Antibody Fv design against a PqqD family protein from Bacteroidota

Target sequence, possibly one domain of the full protein: MRELLMRILRKKQNLVARRVGDEYILVPVVNKVAEMDKVYTLNEVGAFIWDQIDGKKTVDEIIQAVTHQYEVKRIIAQDDVINFIKKTENIILN

Starting Fv: VH: QVQLQQPGAELVKPGASVKLSCKASGYTSLYPQDHWVKQRPGRGLEWIGRIITDNGRTKYNEKFKSKATLTVDKPSSTAYMQLSSLTSEDSAVYYCARIDLNRVPAMAYWGQGTTLTVSS VL: QAVVTQESALTTSPGETVTLTCRSSTGFDSTDSYVNWVQEKPDHLFTGLIGGTSKRVPGVPARFSGSLIGDKAALTITGAQTEDEAIYFCALYSDNIYVFGGGTKLTVL

Predicted structure:
């Protein structure tokens, strides 16, 4: 757990984010063409977590940002961030 | 850079209400929060509360829940704090400060403060 | 609620290293609480220096660093300059609220 909290995450390249209605969609781009049949859909909290992954923040700092944005206890924010990382492991690095 | 503009001074009578403004300009924050802080001479700083600019959700210091009301006007990028039932204890300088969660989670940018004087 | 305590005043000289401390009556849990540092210069000029206990706000000089030392949060100024003469506040972020310390007046002579 402590080692995960110190980890700095990065996004894989060739993904772009689009907001469509109430959904936040990550779209792969291959040869400058969006592959709309391979999208990832994020809820509001997932979109916020995705926007915190900048190659500079640790996982712990992302958890802190979630507590600021959503007024939740740290343990709830931690569970949300960890679950997000597990679900998106194929599109994040390290 | 984010700049936070506040009126310099307000003079009000006891028992009245006042609405203090904080207008943001410059760099557009992705996840802005406007925080409000009270400073009385010789008494340091007190955190009053914050408002999430995009959705209007608030959190208050318990001490100020019945005194302060935070709102935001998104089209004008202006946050407001209304103080009610004013007494001499409310005379202070009031600051707005901004956290942008895509940066460091810190009150990095501050307005110059509004000096509120509650006097007969 | 927590009481956040700081030195009331410290004096240093240009070029020296000075450490300001911040103590919470409820203690610090590095996984549950974070410290911010804010500088006040004359005419109510406030600037955020440090957030998340140790992360410098972009544009803040590298001589400012934040850390935990024992049971205290610390702001260290390595190579103090005359322009660093100011009042420094720490703010404890815990349970979705902030609590400020009383502030430390730093004199640089």
């Amino acid at each position: 757990m402590r080692e995960l909290l110190m980890r700095i995450l990065r996004k894989k390249q060739n993904l772009v984010a689009r907001r469509v209605g109430d959904e936040y969609i990550l779209v792969p781009v291959v040869n400058k063409v969006a592959e709309m049949d391979k999208v990832y859909t994020l809820n509001e909290v997932g979109a916020f977590i995705w926007d915190q992954i900048d190659g500079k923040k640790t996982v712990d700092e992302i958890i802190q940002a979630v507590t600021h944005q959503y007024e939740v206890k740290r343990i709830i924010a931690q569970d949300d961030v960890i679950n997000f990382i597990k679900k998106t492991e194929n599109i994040i690095l390290n | 850079q984010v700049q936070l503009q506040q009126p310099g001074a307000e003079l009000v009578k006891p028992g009245a209400s006042v609405k203090l403004s904080c207008k943001a300009s410059g760099y557009t924050s992705l996840y802005p929060q406007d925080h409000w802080v009270k400073q009385r001479p010789g008494r340091g700083l007190e955190w009053i509360g914050r408002i999430i600019t995009d959705n209007g959700r608030t959190k208050y210091n318990e001490k100020f829940k019945s005194k302060a009301t935070l709102t935001v006007d998104k089209p004008s990028s202006t946050a407001y704090m209304q103080l009610s039932s004013l007494t001499s204890e409310d005379s202070a300088v009031y600051y707005c400060a901004r956290i942008d969660l895509n940066r460091v989670p810190a009150m990095a940018y501050w307005g110059q403060g509004t000096t509120l004087t509650v006097s007969s | 609620q927590a009481v956040v305590t700081q030195e009331s005043a410290l004096t240093t000289s240009p070029g020296e290293t000075v450490t300001l401390t911040c103590r919470s009556s409820t203690g610090f849990d590095s996984t549950d609480s974070y410290v911010n540092w804010v500088q006040e210069k004359p005419d109510h000029l406030f600037t955020g220096l440090i957030g998340g206990t140790s992360k410098r706000v972009p544009g803040v000089p590298a001589r400012f660093s934040g850390s935990l030392i024992g049971d205290k949060a610390a702001l260290t100024i390595t190579g103090a300059q005359t322009e660093d003469e100011a009042i420094y506040f720490c703010a404890l972020y815990s349970d979705n609220i902030y609590v400020f310390g009383g502030g430390t007046k730093l004199t640089v002579l």

The site combines helical target residues, including F48, D51, Q52, D60, E61, Q64, A65, T67, H68, Q69 and R74, with loop residues such as K56, K57, T58, E71 and V72. It is largely polar and carries both kinds of charge. In the starting design, VH reaches F48, D51, Q69 and E71, VL reaches D60, E61, T67 and R74, and both chains meet Q64 and H68. Numbering runs sequentially along each chain, and antibody residues are marked VH or VL.

All structures and binding effects here are model predictions, so experiments could tell a different story. Each variant is made from, and compared with, the best design so far, called the template.

The variant VH Y31I + VH R103W + VL K55H has a strongly negative predicted effect, and the model cannot place it reliably on the target. In the template, VH Y31 in CDR-H1 rests against target F48 and D51 and hydrogen-bonds to D51. VH R103 in CDR-H3 only grazes target K57, while VL K55 in CDR-L2 forms a salt bridge with target E61. Isoleucine has neither ring nor hydroxyl, tryptophan adds bulk, and histidine is short and mostly uncharged. With these changes made together, the loss cannot be assigned to any one.

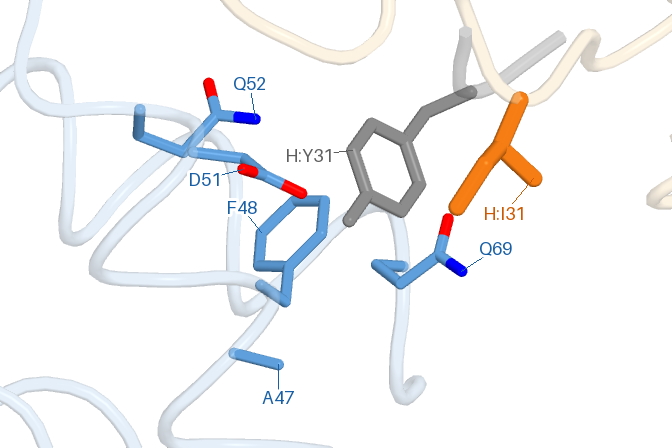
VH Y31I laid onto the template's pose near target F48, D51 and Q52, with the old side chain in gray, the new one in orange and target residues in blue. Only one of the repeated predictions is pictured each time, with dashes for its possible hydrogen bonds; the discussion ignores those that don't recur across predictions.

With VH Y31D alone, computed binding goes down sharply, and no dependable pose emerges. Aspartate gives up the ring that lies against target F48 and would bring a negative charge toward target D51, where tyrosine donates a hydrogen bond. Lost packing and charge repulsion are both plausible causes.

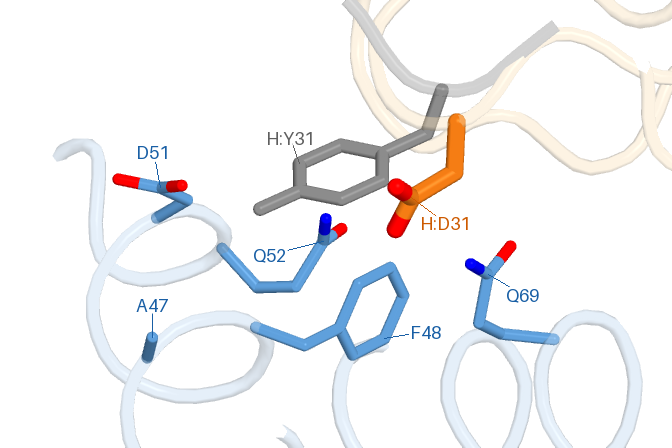
VH Y31D laid onto the template's pose, with target F48, D51 and Q69.

VH Y31F is predicted to be very harmful, again leaving the binding mode uncertain. Phenylalanine retains the ring and removes only the hydroxyl, the group that bonds to target D51. An aromatic ring is therefore not enough in these models. The position seems to need a donor held at the right distance from D51, which none of the replacements provides.

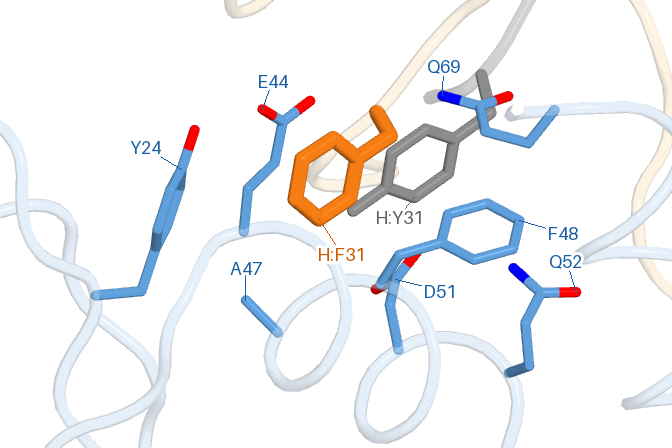
VH Y31F among target residues including F48, D51 and Q52.

For VH R50L, the predicted effect is strongly negative, and the Fv has no well-defined position on the target. The template's arginine, in CDR-H2, forms a salt bridge with target E71. Leucine is shorter and nonpolar and cannot pair with a carboxylate, which suggests that this part of the site calls for a long, polar side chain.

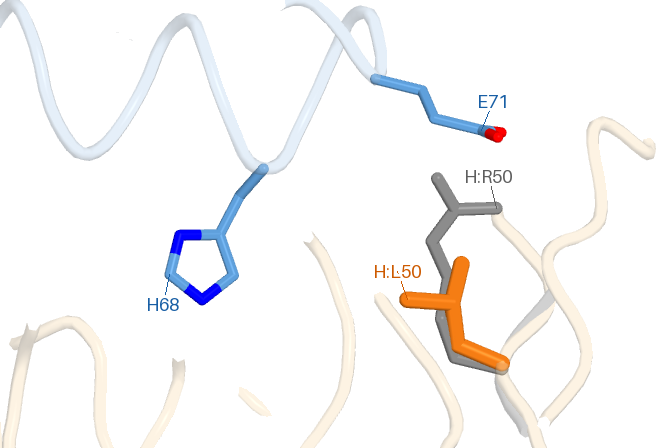
VH R50L laid onto the template's pose beside target H68 and E71.

Computed binding goes up with VL S30L, which becomes the template. Neither serine nor leucine at this CDR-L1 position holds a consistent contact with the target, so the contacts do not explain the gain. An influence on the shape of the loop is possible but unproven.

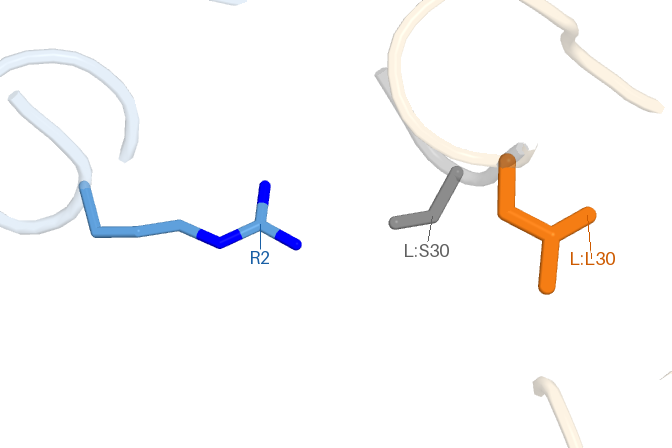
VL S30L shown with target R2.

The combination VH L30K + VH A108E + VL K55R is predicted to be helpful, and all three mutations are carried forward. VH L30 has no lasting target contact, whereas lysine there forms a salt bridge with target D51, the acid already engaged by neighboring VH Y31. VH position 108, in CDR-H3, makes no regular contact as either alanine or glutamate. VL R55 does what the lysine does in the preceding template, pairing with target E61 and hydrogen-bonding to the backbone of target K56. Elsewhere, VL Y93 loses a hydrogen bond to the backbone of target T67. The new salt bridge is an appealing explanation, but this variant cannot separate the contributions.

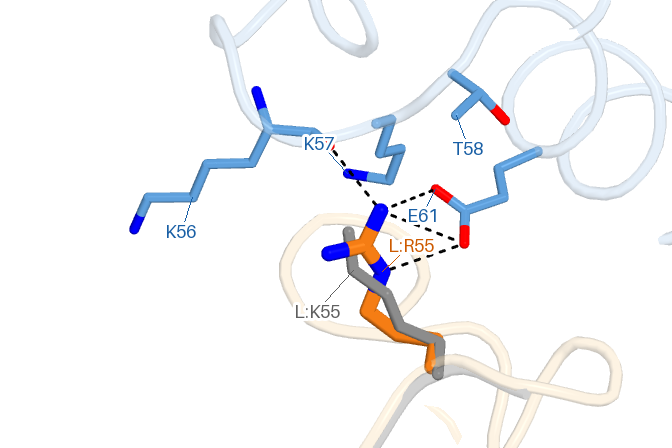
VL K55R with target K56, K57, T58 and E61.

VL T31P leaves computed binding essentially unchanged, and the template is retained. Threonine at this CDR-L1 position only brushes target R74, while the proline variant hydrogen-bonds to R74 through its backbone. A salt bridge from VH R50 to target E71, absent from the current template's model, reappears, and VL N96 loses its bond to the backbone of target V72. These gains and losses may offset one another.

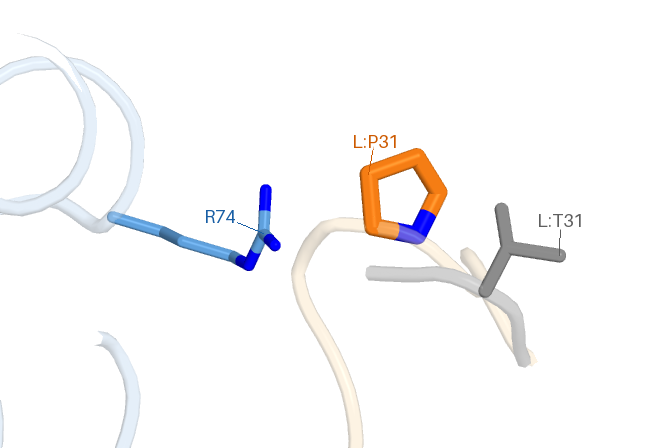
VL T31P next to target R74.

Reverting to lysine with VL R55K has a negative predicted effect, so arginine stays. The salt bridge with target E61 survives, but the hydrogen bond to the K56 backbone disappears. Arginine's broad guanidinium group may serve both partners more readily. Lysine does reach both in an earlier template, so the difference is probably one of reliability. This reversion supports a share for VL K55R in the earlier combined gain.

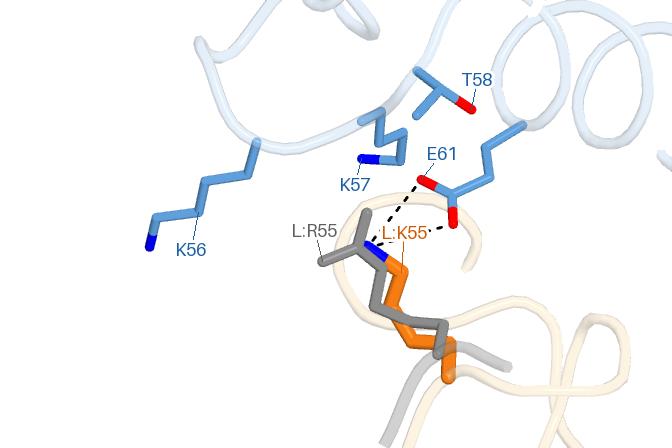
VL R55K with target K56, T58 and E61.

Computed binding drops steeply with VL Y34N. The template's tyrosine, in CDR-L1, lies against target D60 and Q64 and hydrogen-bonds to R74 and to the side chain and backbone of D60. Asparagine is polar too, but it only skims Q64, apparently too short to do the same work. The damage spreads: VH L101 loses its packing against target A65, VH P105 loses its packing against Q64, and VL N96 loses its bond to the V72 backbone. The tyrosine may thus help seat both chains.

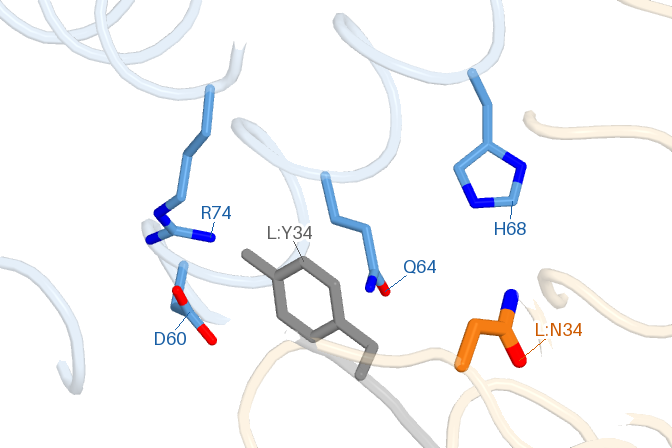
VL Y34N with target D60, Q64, H68 and R74.

VH R103Q + VL Y34N + VL D95S is predicted to be severely harmful, with no trustworthy pose. In the template, VH R103 and VL D95, the latter in CDR-L3, have only marginal contact with target K57 and K73, respectively. Removing VL Y34 and its bonds to target D60 and R74 is already very costly alone and could account for the result. The other two mutations do not rescue it, and their separate effects remain unknown.

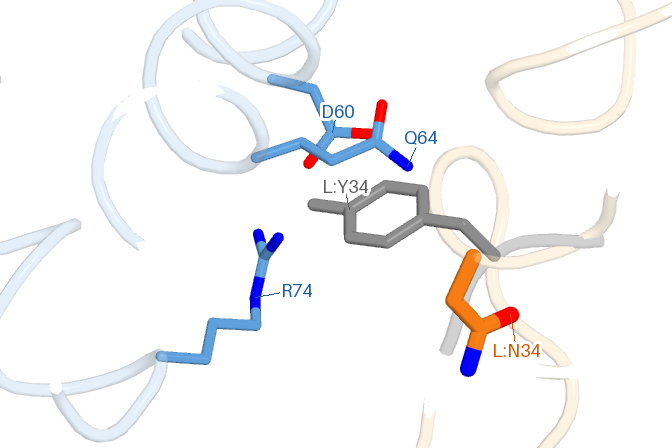
VL Y34N laid onto the template's pose, with target D60, Q64 and R74.

VL T31D is predicted to be harmless but brings no clear gain, and it is not adopted. Like proline, aspartate replaces the threonine's glancing contact with a backbone hydrogen bond to target R74. Despite the opposite charges, no salt bridge appears. The similar results for three quite different residues suggest that this side chain matters little.

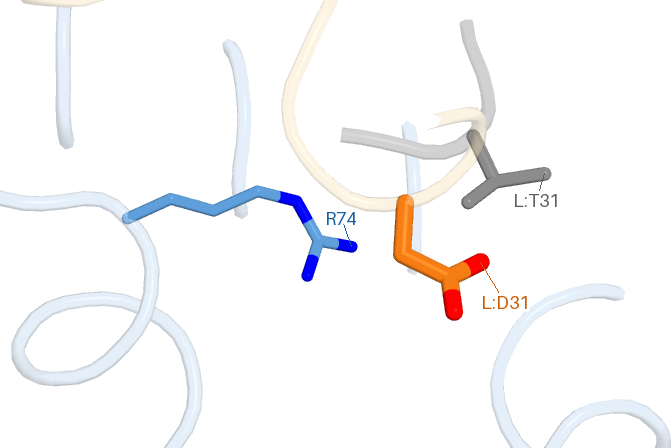
VL T31D beside target R74.

The predicted effect of VL R55Y is about neutral, so the template keeps arginine. Tyrosine gives up the salt bridge with target E61 and the bond to the K56 backbone. Instead it lies across target T58, D60 and E61 and hydrogen-bonds to D60. The salt bridge from VH R50 to target E71 also returns, while VL N96 loses its bond to the V72 backbone. Since uncharged tyrosine matches arginine and lysine falls short, a broad side chain with a donor may matter more here than positive charge.

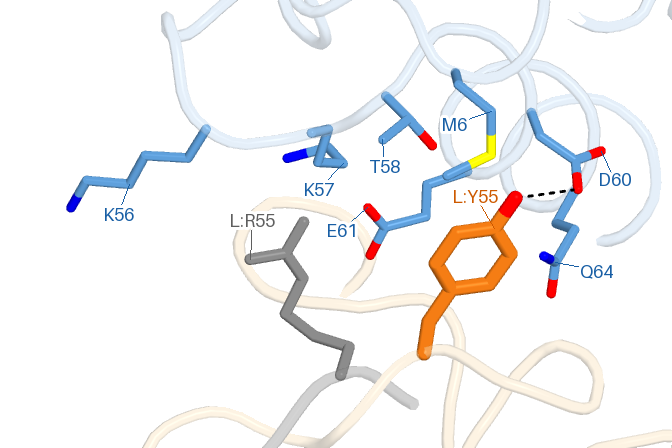
VL R55Y with target K56, T58, D60, E61 and Q64.

Computed binding holds level with VH R57V, and the template stands. This CDR-H2 arginine forms a salt bridge with target E44 in the starting design, but in the current template it only grazes target Y70. Valine makes no persistent contact. The original salt bridge thus appears to be dispensable in this background.

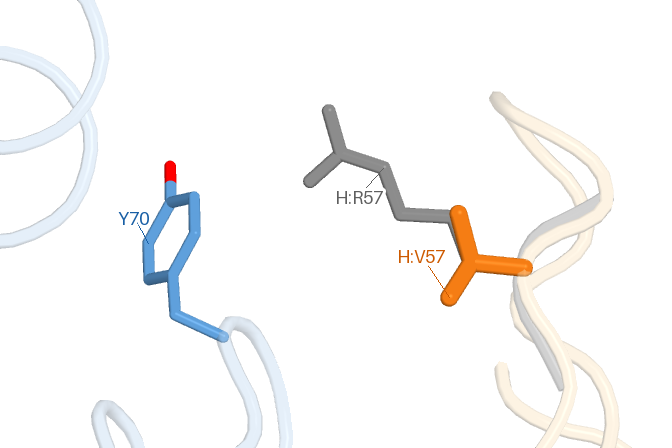
VH R57V near target Y70.

VH V104P has a positive predicted effect and becomes the template. Valine at this CDR-H3 position has no stable target contact, whereas proline sits against target K57 and E61. Its neighbors gain too: the backbone of VH L101 hydrogen-bonds to target Q52, and VH P105 now rests on target A65. Proline restricts the backbone, so it may hold the loop in a shape that fits the helix while its ring meets the nonpolar stretches of the two charged side chains.

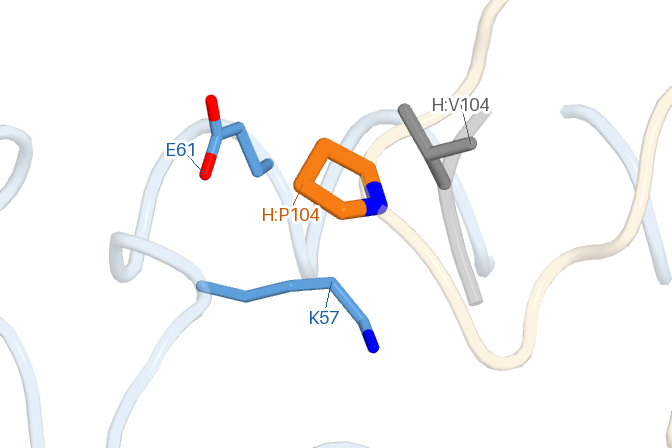
VH V104P with target K57 and E61.

With VH K30R, computed binding falls a long way and the model no longer settles on a pose, so lysine is kept. The template's lysine forms a salt bridge with target D51, which arginine could make in principle. Losing that bridge would not by itself explain the drop, since earlier templates dock with leucine here. The larger guanidinium group might disturb the arrangement of VH Y31 and target D51, but there is no reliable structure to confirm this.

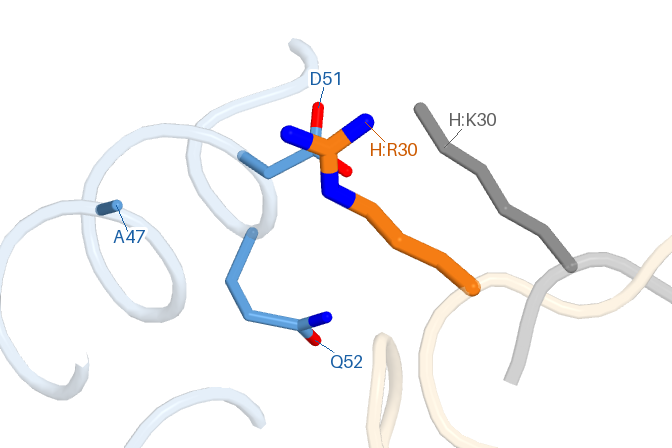
VH K30R laid onto the template's pose near target A47, D51 and Q52.

The best design overall carries VH L30K + VH V104P + VH A108E + VL S30L + VL K55R. Its predicted binding is far better than that of the start, and its interface is modelled with confidence.

Final Fv: VH: QVQLQQPGAELVKPGASVKLSCKASGYTSKYPQDHWVKQRPGRGLEWIGRIITDNGRTKYNEKFKSKATLTVDKPSSTAYMQLSSLTSEDSAVYYCARIDLNRPPAMEYWGQGTTLTVSS VL: QAVVTQESALTTSPGETVTLTCRSSTGFDLTDSYVNWVQEKPDHLFTGLIGGTSRRVPGVPARFSGSLIGDKAALTITGAQTEDEAIYFCALYSDNIYVFGGGTKLTVL

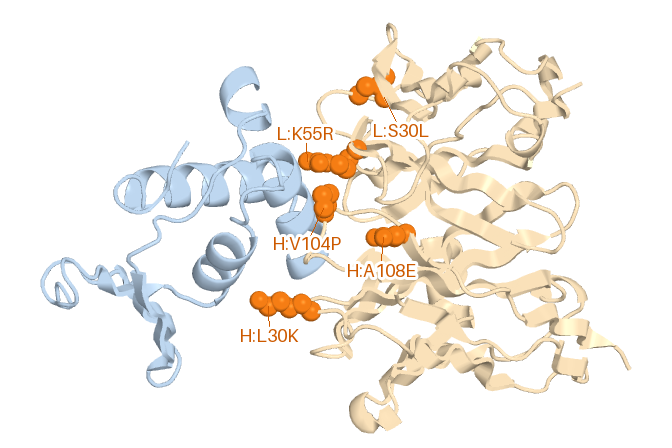
The whole final complex, with the target in pale blue, the Fv in pale orange and the side chains that differ from the start as orange spheres.

The predictions favor a binder anchored by tyrosines that both pack and hydrogen-bond: VH Y31 at target F48 and D51, and VL Y34 at target D60, Q64 and R74. They also favor the long, polar VH R50, which in the final model pairs with target E71 and bonds to the H68 backbone. Between these anchors, CDR-H3 supplies nonpolar surface, with VH L101 against target F48, A65, H68 and Q69, VH P104 against K57 and E61, and VH P105 against Q64 and A65. VH Q33, VL Y93 and VL Y98 surround target H68, and VL N96 bonds to the T67 and V72 backbone, though these residues and VH L101 and P105 are untested by mutation.

Around that core, the models prefer lysine at VH 30 for target D51, and arginine or tyrosine at VL 55 for the patch around target E61. Leucine at VL 30 helps for reasons the contacts leave open, VH E108 has no demonstrated role of its own, and VL 31 and VH 57 tolerate the changes tried. The predictions argue against removing the hydroxyl of VH Y31 or placing an acid there, shortening VL Y34, and making VH 50 nonpolar. They also warn against treating lysine and arginine as interchangeable, since VH 30 favors the former and VL 55 the latter.